# Nanobody substitutions against 4-carboxymuconolactone decarboxylase

Our target was a bacterial 4-carboxymuconolactone decarboxylase, possibly a single domain of it.

Target sequence: MEHHGERYERGLKALQFVSGQAEPNVVDIATAPDLARYVVEFGYGEVYSKPGLEPRDRQLVIIGALAALGNAAPQLRFHINGALNAGRTRTEVVEALTQIAVYAGFPAAINAITAAAEVFAARDAED

Starting nanobody, numbered sequentially along the chain: QVQLQESGGGLVQPGGSLRLSCAASGTNFSVLLLGWYRQAPGKERELVASINYDGDTSYAESVEGRFTISRDNVKNTLYLQMNSLKPEDTAMYYCRDMYSDSWGQGTQVTVSS

Computed backbone of the complex, before any changes:
Amino acid sequence: MEHHGERYERGLKALQFVSGQAEPNVVDIATAPDLARYVVEFGYGEVYSKPGLEPRDRQLVIIGALAALGNAAPQLRFHINGALNAGRTRTEVVEALTQIAVYAGFPAAINAITAAAEVFAARDAED
Amino acid sequence: QVQLQESGGGLVQPGGSLRLSCAASGTNFSVLLLGWYRQAPGKERELVASINYDGDTSYAESVEGRFTISRDNVKNTLYLQMNSLKPEDTAMYYCRDMYSDSWGQGTQVTVSS
Repeated sequence: MEHHGERYERGLKALQFVSGQAEPNVVDIATAPDLARYVVEFGYGEVYSKPGLEPRDRQLVIIGALAALGNAAPQLRFHINGALNAGRTRTEVVEALTQIAVYAGFPAAINAITAAAEVFAARDAED
Repeated sequence: QVQLQESGGGLVQPGGSLRLSCAASGTNFSVLLLGWYRQAPGKERELVASINYDGDTSYAESVEGRFTISRDNVKNTLYLQMNSLKPEDTAMYYCRDMYSDSWGQGTQVTVSS
């Protein structure tokens, strides 16, 4: 049986916040149980949960990094949604992604805006 | 979901001290990322201090060295010790679970001669 400690519990709370889901599943646990645990415990329970930078600010850093990377579109869409869940406006998301064109190139920024448009459309359809 | 209740505000002279308390109920207090915020009339709320589950802290520059955030996981209580108070510290003070979208009623701190 897998044992989860306090770091996992803290990470799960952060992941629930970012995802907006009571039972988030960002890694197929059956396939990769250790990677799933590392994401929750370390990514969310340790790094994301440090003071000094609010969750809403962390989301802008995250979407900028994923947009510049260019090959993580599912994670980019997840974290654009996470930025909105953390209280960022659509305008702030668009501005954050637009500015990466100066540092990472226009194709990366254009692809990131396309991902944002998809997230916005999905959220509009839920209303 | 956590219920947080602020107390300990009041009227104090410049240079004085106050200790704010924030009592928590309804969830596991020890896993929370907690913060004190303040809002002066006509201004936006600002984060003043934060503390995580490991006791790591962070402060706004305007209060660093004067304010101390702490937590008591036995009593499920968050504290803000405010020393060397200035008129510009006058505000409504709120404690918050930083992963929530709700705000309590707050506790008023007024610093005036």

Every structure and every change in binding here came from computation, and none was measured.

## 1. L33→G

We began in the binder's CDR1 with L33→G, which was inferior by the score to the starting design, our baseline. The leucine had only grazed the target's S49 and P51, yet with glycine the complex could not be modelled with confidence. Removing the side chain may have loosened the nanobody's own structure.

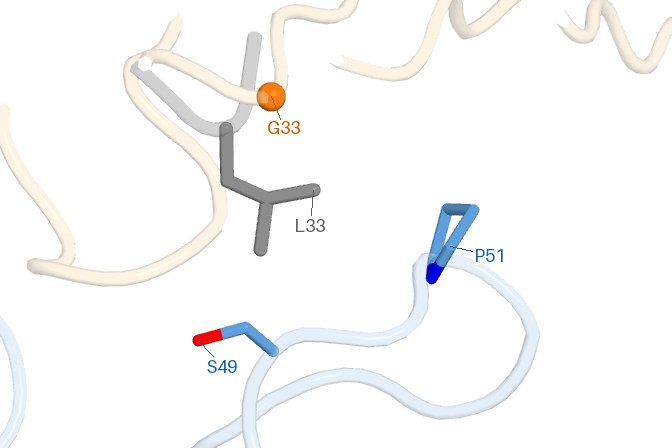
L33→G beside target S49 and P51, with the old side chain in gray, the new in orange and the target's residues in blue. These views use one predicted model apiece and draw its polar contacts as dashes; the text goes by what most predictions agree on, which may be fewer bonds.

## 2. N52→Q

Next came N52→Q in CDR2, and the score judged it inferior. Asparagine had rested against P51, in a loop of the target. Glutamine kept the amide and added just one carbon, but gave no reliable pose, perhaps because there was little spare room.

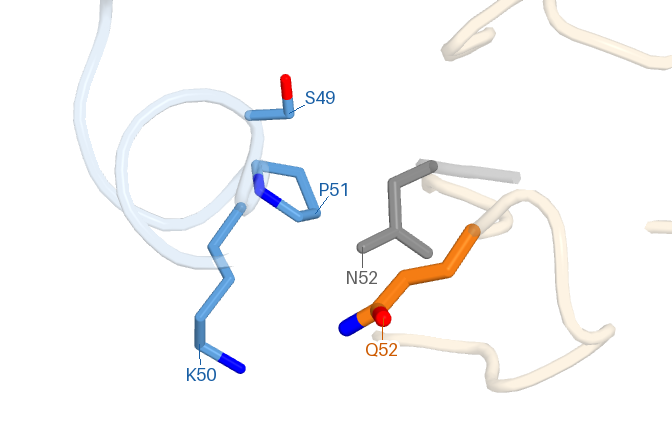
N52→Q near target S49, K50 and P51.

## 3. D54→V

The CDR2 substitution D54→V also proved inferior by the score. You might have expected a gain, since the aspartate sat near the like charge of the target's E46. But the valine variant found no convincing placement, so removing that charge was not enough.

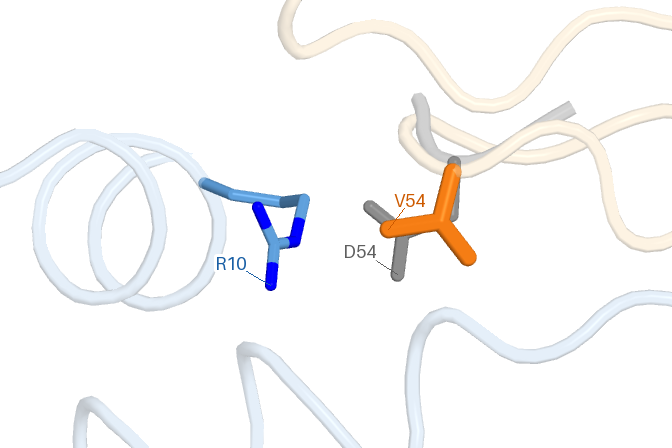
D54→V with target R10.

## 4. Y53→R

With Y53→R, again in CDR2, we had a variant inferior by the score. Tyrosine had packed against the target's R10 and S49 and hydrogen-bonded to the backbone of its G45. Arginine left the binding pose uncertain, plausibly because it brought a positive charge up against R10.

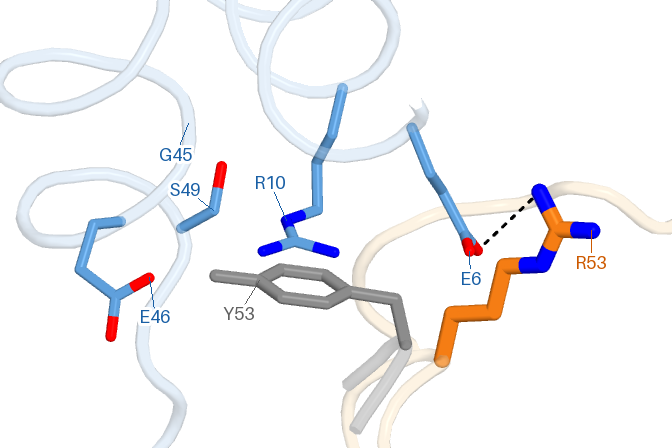
Y53→R among target E6, R10, G45, E46 and S49.

## 5. L33→P

Back in CDR1, L33→P scored as inferior to the baseline. Leucine's light touch on target S49 and P51 gave way to a complex with no dependable arrangement. Proline restricts the backbone and lacks an amide hydrogen, so it may have distorted this stretch of the binder.

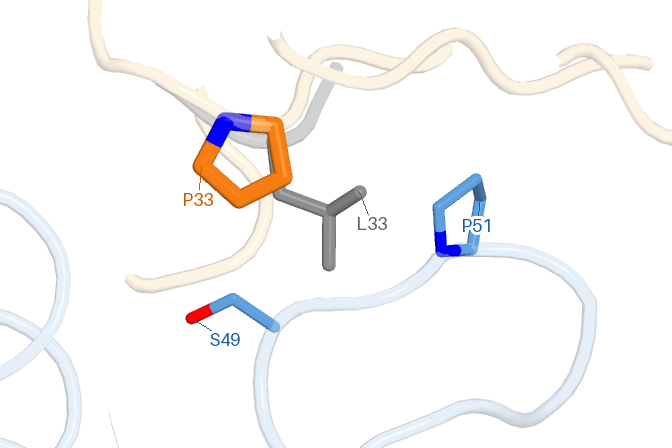
L33→P next to target S49 and P51.

## 6. Y53→S and D54→Y

Making Y53→S and D54→Y together in CDR2 left the design about level by the score. The binder's S53 packed on the target's R10 and hydrogen-bonded to it, including through backbone. Its Y54 packed against target R10, G45 and E46, with hydrogen bonds to E46 and the G45 backbone. Binder L33 also picked up target P55.

In effect, the tyrosine had moved along one position and taken over part of its old job, which may explain the tie. We kept the baseline.

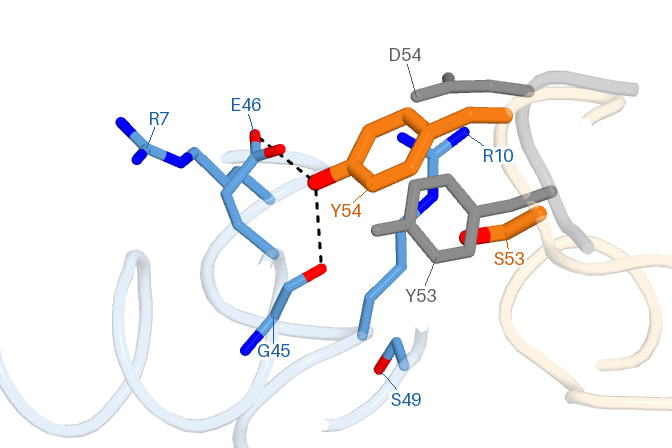
Y53→S and D54→Y with target R7, R10, G45, E46 and S49.

## 7. Y99→V

In CDR3, Y99→V was inferior by the score. Consider what that tyrosine had been doing: it lay against the target's K13, A14, F17, Y48 and P55 and hydrogen-bonded to S49. Valine was probably too small to span this largely nonpolar patch, and no trustworthy pose emerged.

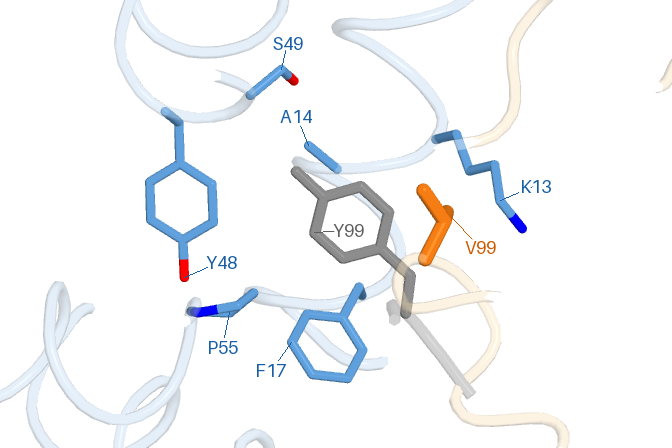
Y99→V laid onto the earlier design's pose, with target K13, A14, F17, Y48, S49 and P55.

## 8. L32→V

The score found L32→V, in CDR1, roughly equal to the baseline. Leucine had leaned on the target's K13, whereas valine made no lasting contact. Binder D97 also lost its salt bridge to K13, and Y99 its packing there. Those contacts were apparently dispensable in this variant, but it offered no gain and was set aside.

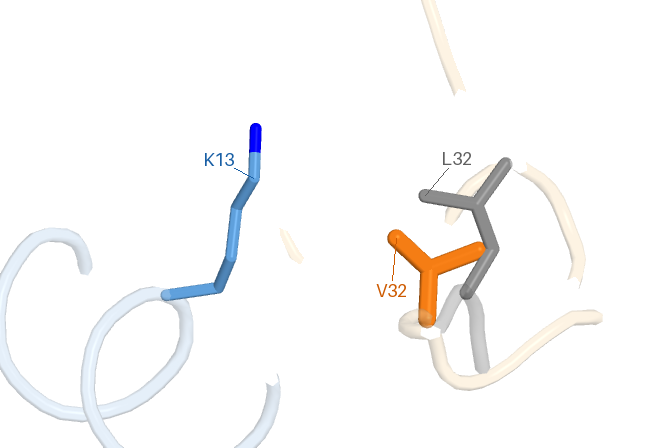
L32→V beside target K13.

## 9. Y99→I

Y99→I came out inferior by the score. Tyrosine's broad contact, from target K13 and F17 across to Y48 and P55, was replaced by an unresolved pose. Isoleucine is larger than valine and thoroughly hydrophobic, so the inference was that this patch needed the reach or flat face of a ring.

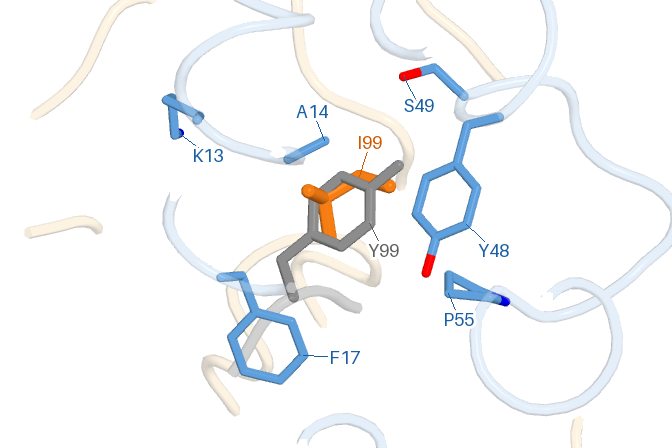
Y99→I against target K13, A14, F17, Y48, S49 and P55.

## 10. D54→S and D97→E

Pairing D54→S in CDR2 with D97→E in CDR3 gave a design inferior by the score. The first removed a negative charge near target E46, and the second lengthened the side chain that had formed a salt bridge with target K13. The complex could not be placed reliably, and we could not assign the loss to either substitution.

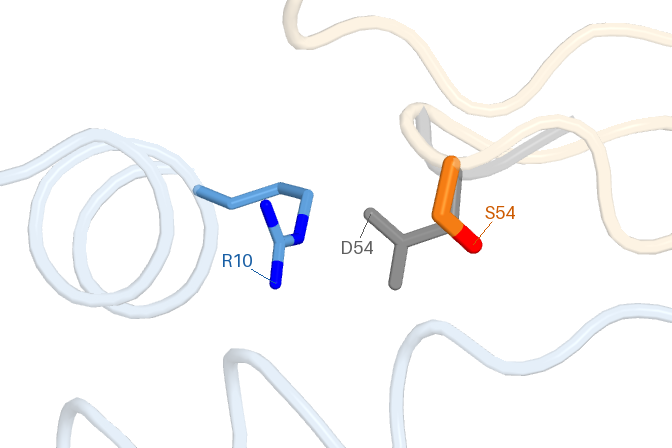
D54→S with target R10.

## 11. D56→E and D101→R

The combination of D56→E in CDR2 and D101→R in CDR3 was superior by the score. Glutamate kept the aspartate's salt bridge to target K50 and its packing on P51, and now packed along K50 as well. Where D101 had made no consistent contact, arginine brushed the target's F17, L84, N85 and G87. Binder M98 also gained contact with target P55.

Both new side chains were longer, and either might have helped through its reach. We carried them forward together as the new baseline.

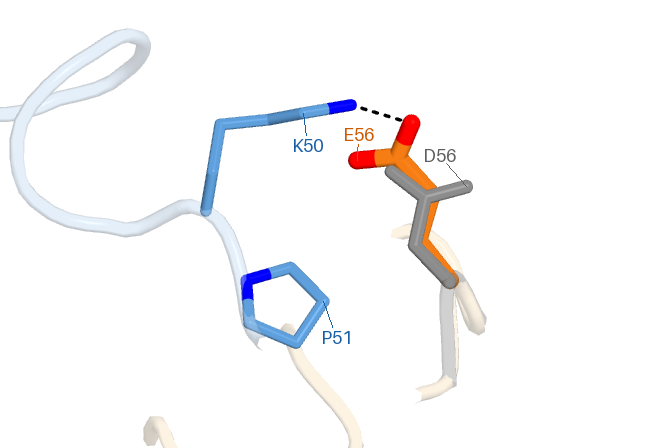
D56→E beside target K50 and P51.

## 12. Y99→I and R101→A

Y99→I with R101→A, both in CDR3, was far inferior by the score. The binder gave up the ring that covered target F17, Y48 and P55, along with the arginine that skimmed L84 and N85, and no credible pose remained. Isoleucine had already done poorly on its own, so this told us little about the alanine.

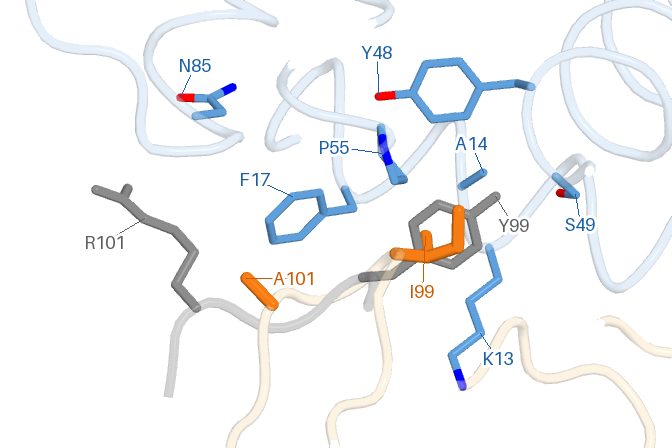
Y99→I and R101→A with target K13, A14, F17, Y48, S49, P55 and N85.

## 13. Y99→F

At the same position, Y99→F was superior by the score and became the baseline. Phenylalanine still packed on the target's A14, F17, Y48 and P55. The hydrogen bond to S49 and the contact with K13 went, as did binder M98's contact with P55.

So why the improvement? Alongside valine and isoleucine, this suggested that the ring was what mattered. Burying a hydroxyl means stripping away its water, and the bond to S49 may not have repaid that cost.

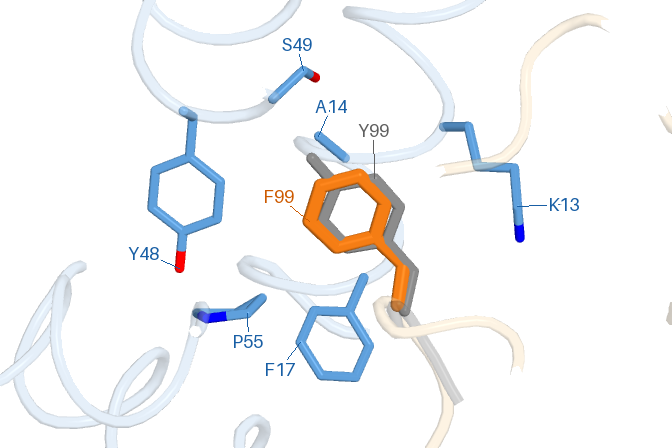
Y99→F among target K13, A14, F17, Y48, S49 and P55.

## 14. M98→Y

One step along CDR3, M98→Y turned out far inferior by the score. Methionine had packed against the target's E54, and with tyrosine the modelling settled on no clear pose. A slender, flexible chain may have fitted beside that loop where a rigid ring could not.

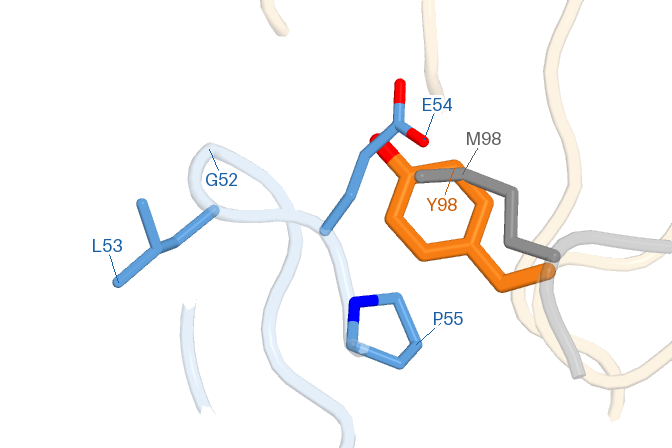
M98→Y near target G52, L53, E54 and P55.

## 15. Y53→P

Returning to CDR2, the score rated Y53→P superior, and we adopted it as the baseline. By this stage the tyrosine had been packing on target R10 and hydrogen-bonding to R10 and E46. Proline kept only the packing, and binder L32 lost contact with target K13.

But notice the neighbor: binder D54 now formed a salt bridge with R10, although it also lay close to the like charge of E46. Proline may have stiffened the loop in a shape that presented the aspartate to the arginine.

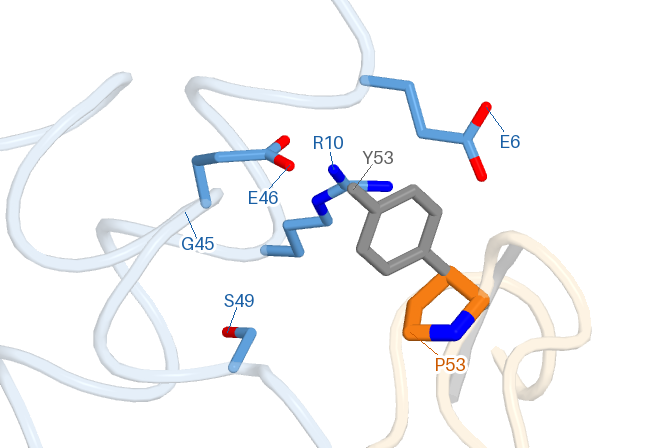
Y53→P with target E6, R10, G45, E46 and S49.

## 16. P53→F and S100→T

P53→F in CDR2 plus S100→T in CDR3 was inferior by the score. Phenylalanine kept proline's contact with target R10 and added S49, which binder L33 now touched too. However, binder N52 lost its hydrogen bond to the S49 backbone. Threonine, like serine, only grazed target F17. A shift in CDR2 was a plausible cause, though neither substitution was tested alone.

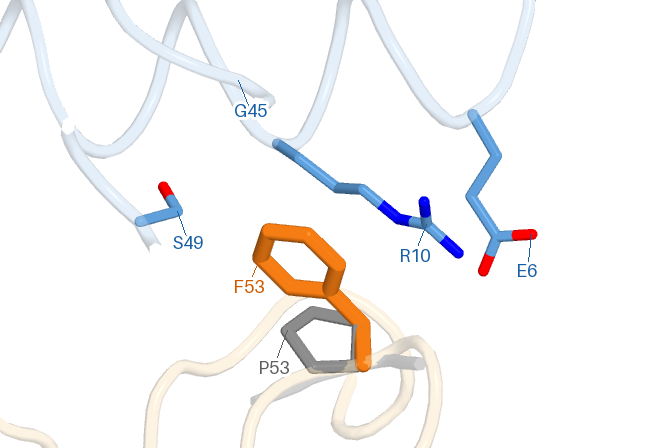
P53→F beside target E6, R10, G45 and S49.

## 17. L33→I

In CDR1, the conservative L33→I was inferior by the score. Leucine had been packing on target P51, while isoleucine packed on S49 instead, and binder L32 regained target K13. Glycine, proline and isoleucine had now all fallen short here, which suggested that leucine's particular shape suited the position.

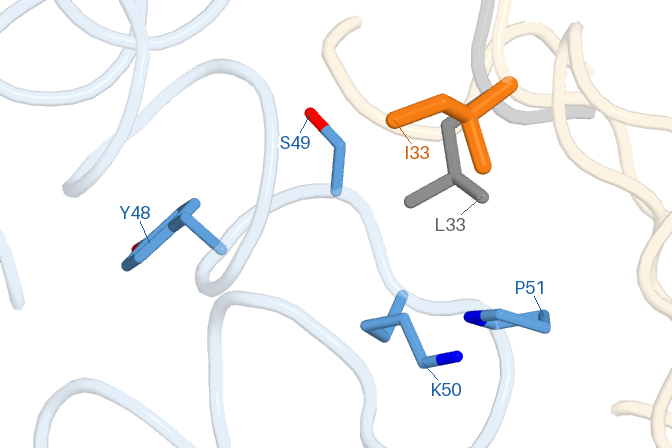
L33→I with target Y48, S49, K50 and P51.

## 18. S100→R

S100→R in CDR3 yielded a variant inferior by the score. Serine had just skimmed the target's F17, and arginine made only glancing contact with F17 and K13. It added little packing, and its positive charge may have been unwelcome so near the lysine.

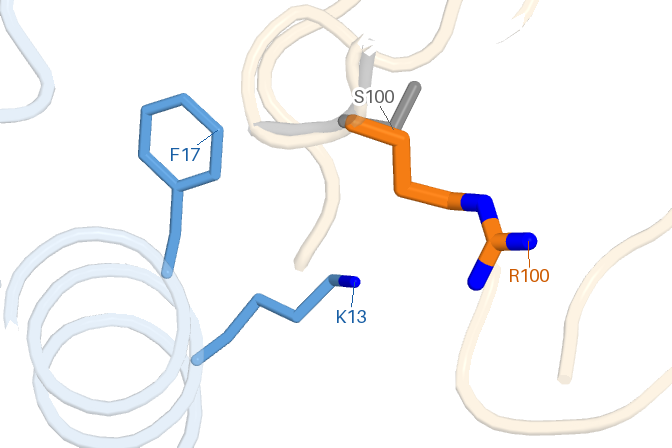
S100→R near target K13 and F17.

## What this target wants from a binder

The best design came from variant 15 and carried Y53→P, D56→E, Y99→F and D101→R. It was far superior to the start by the score, though its predicted interface was only moderately confident.

Its sequence: QVQLQESGGGLVQPGGSLRLSCAASGTNFSVLLLGWYRQAPGKERELVASINPDGETSYAESVEGRFTISRDNVKNTLYLQMNSLKPEDTAMYYCRDMFSRSWGQGTQVTVSS

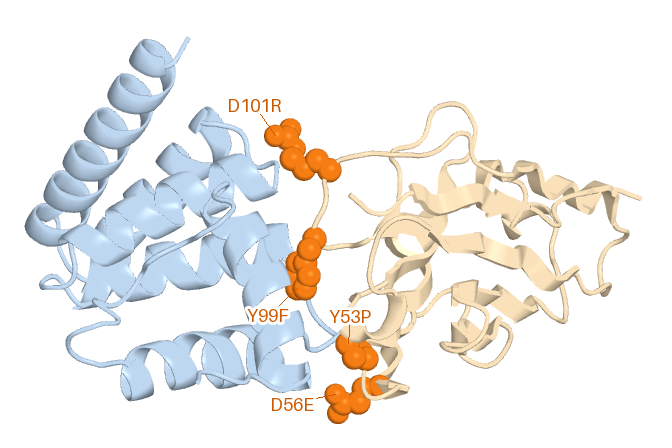
The whole final complex, with the target in pale blue, the binder in pale orange and side chains that differ from the start as orange spheres.

So what did the predictions favor? First, they favored an aromatic ring at binder position 99, with phenylalanine the best of those tried. In the final model it lay against the target's helical residues K13, A14, F17, Y48 and P55.

Second, they favored a close fit around the target's P51 and E54. Binder L33, N52, E56 and S58 packed on P51, while S50 and N52 hydrogen-bonded to the backbone of P51 and S49, respectively. Binder Y37, L47 and M98 met E54, with Y37 adding a hydrogen bond. Of these binder positions, 33 preferred leucine, 52 the shorter amide and 98 flexible methionine.

Third, the favored design set acidic side chains against the target's basic ones: D54 with R10, E56 with K50 and D97 with K13, although that last bridge was once lost without clear penalty. Proline at binder position 53 packed on R10 and may have positioned D54. Arginine at 101 was favored only in company with E56, so its own value remained open.

The predictions argued against branched aliphatic side chains at binder position 99, tyrosine at 98, valine at 54, and arginine at 53 or 100, close to the target's own positive charges. They also cautioned against chasing hydrogen bonds, since both Y99→F and Y53→P gave some up and still improved predicted binding.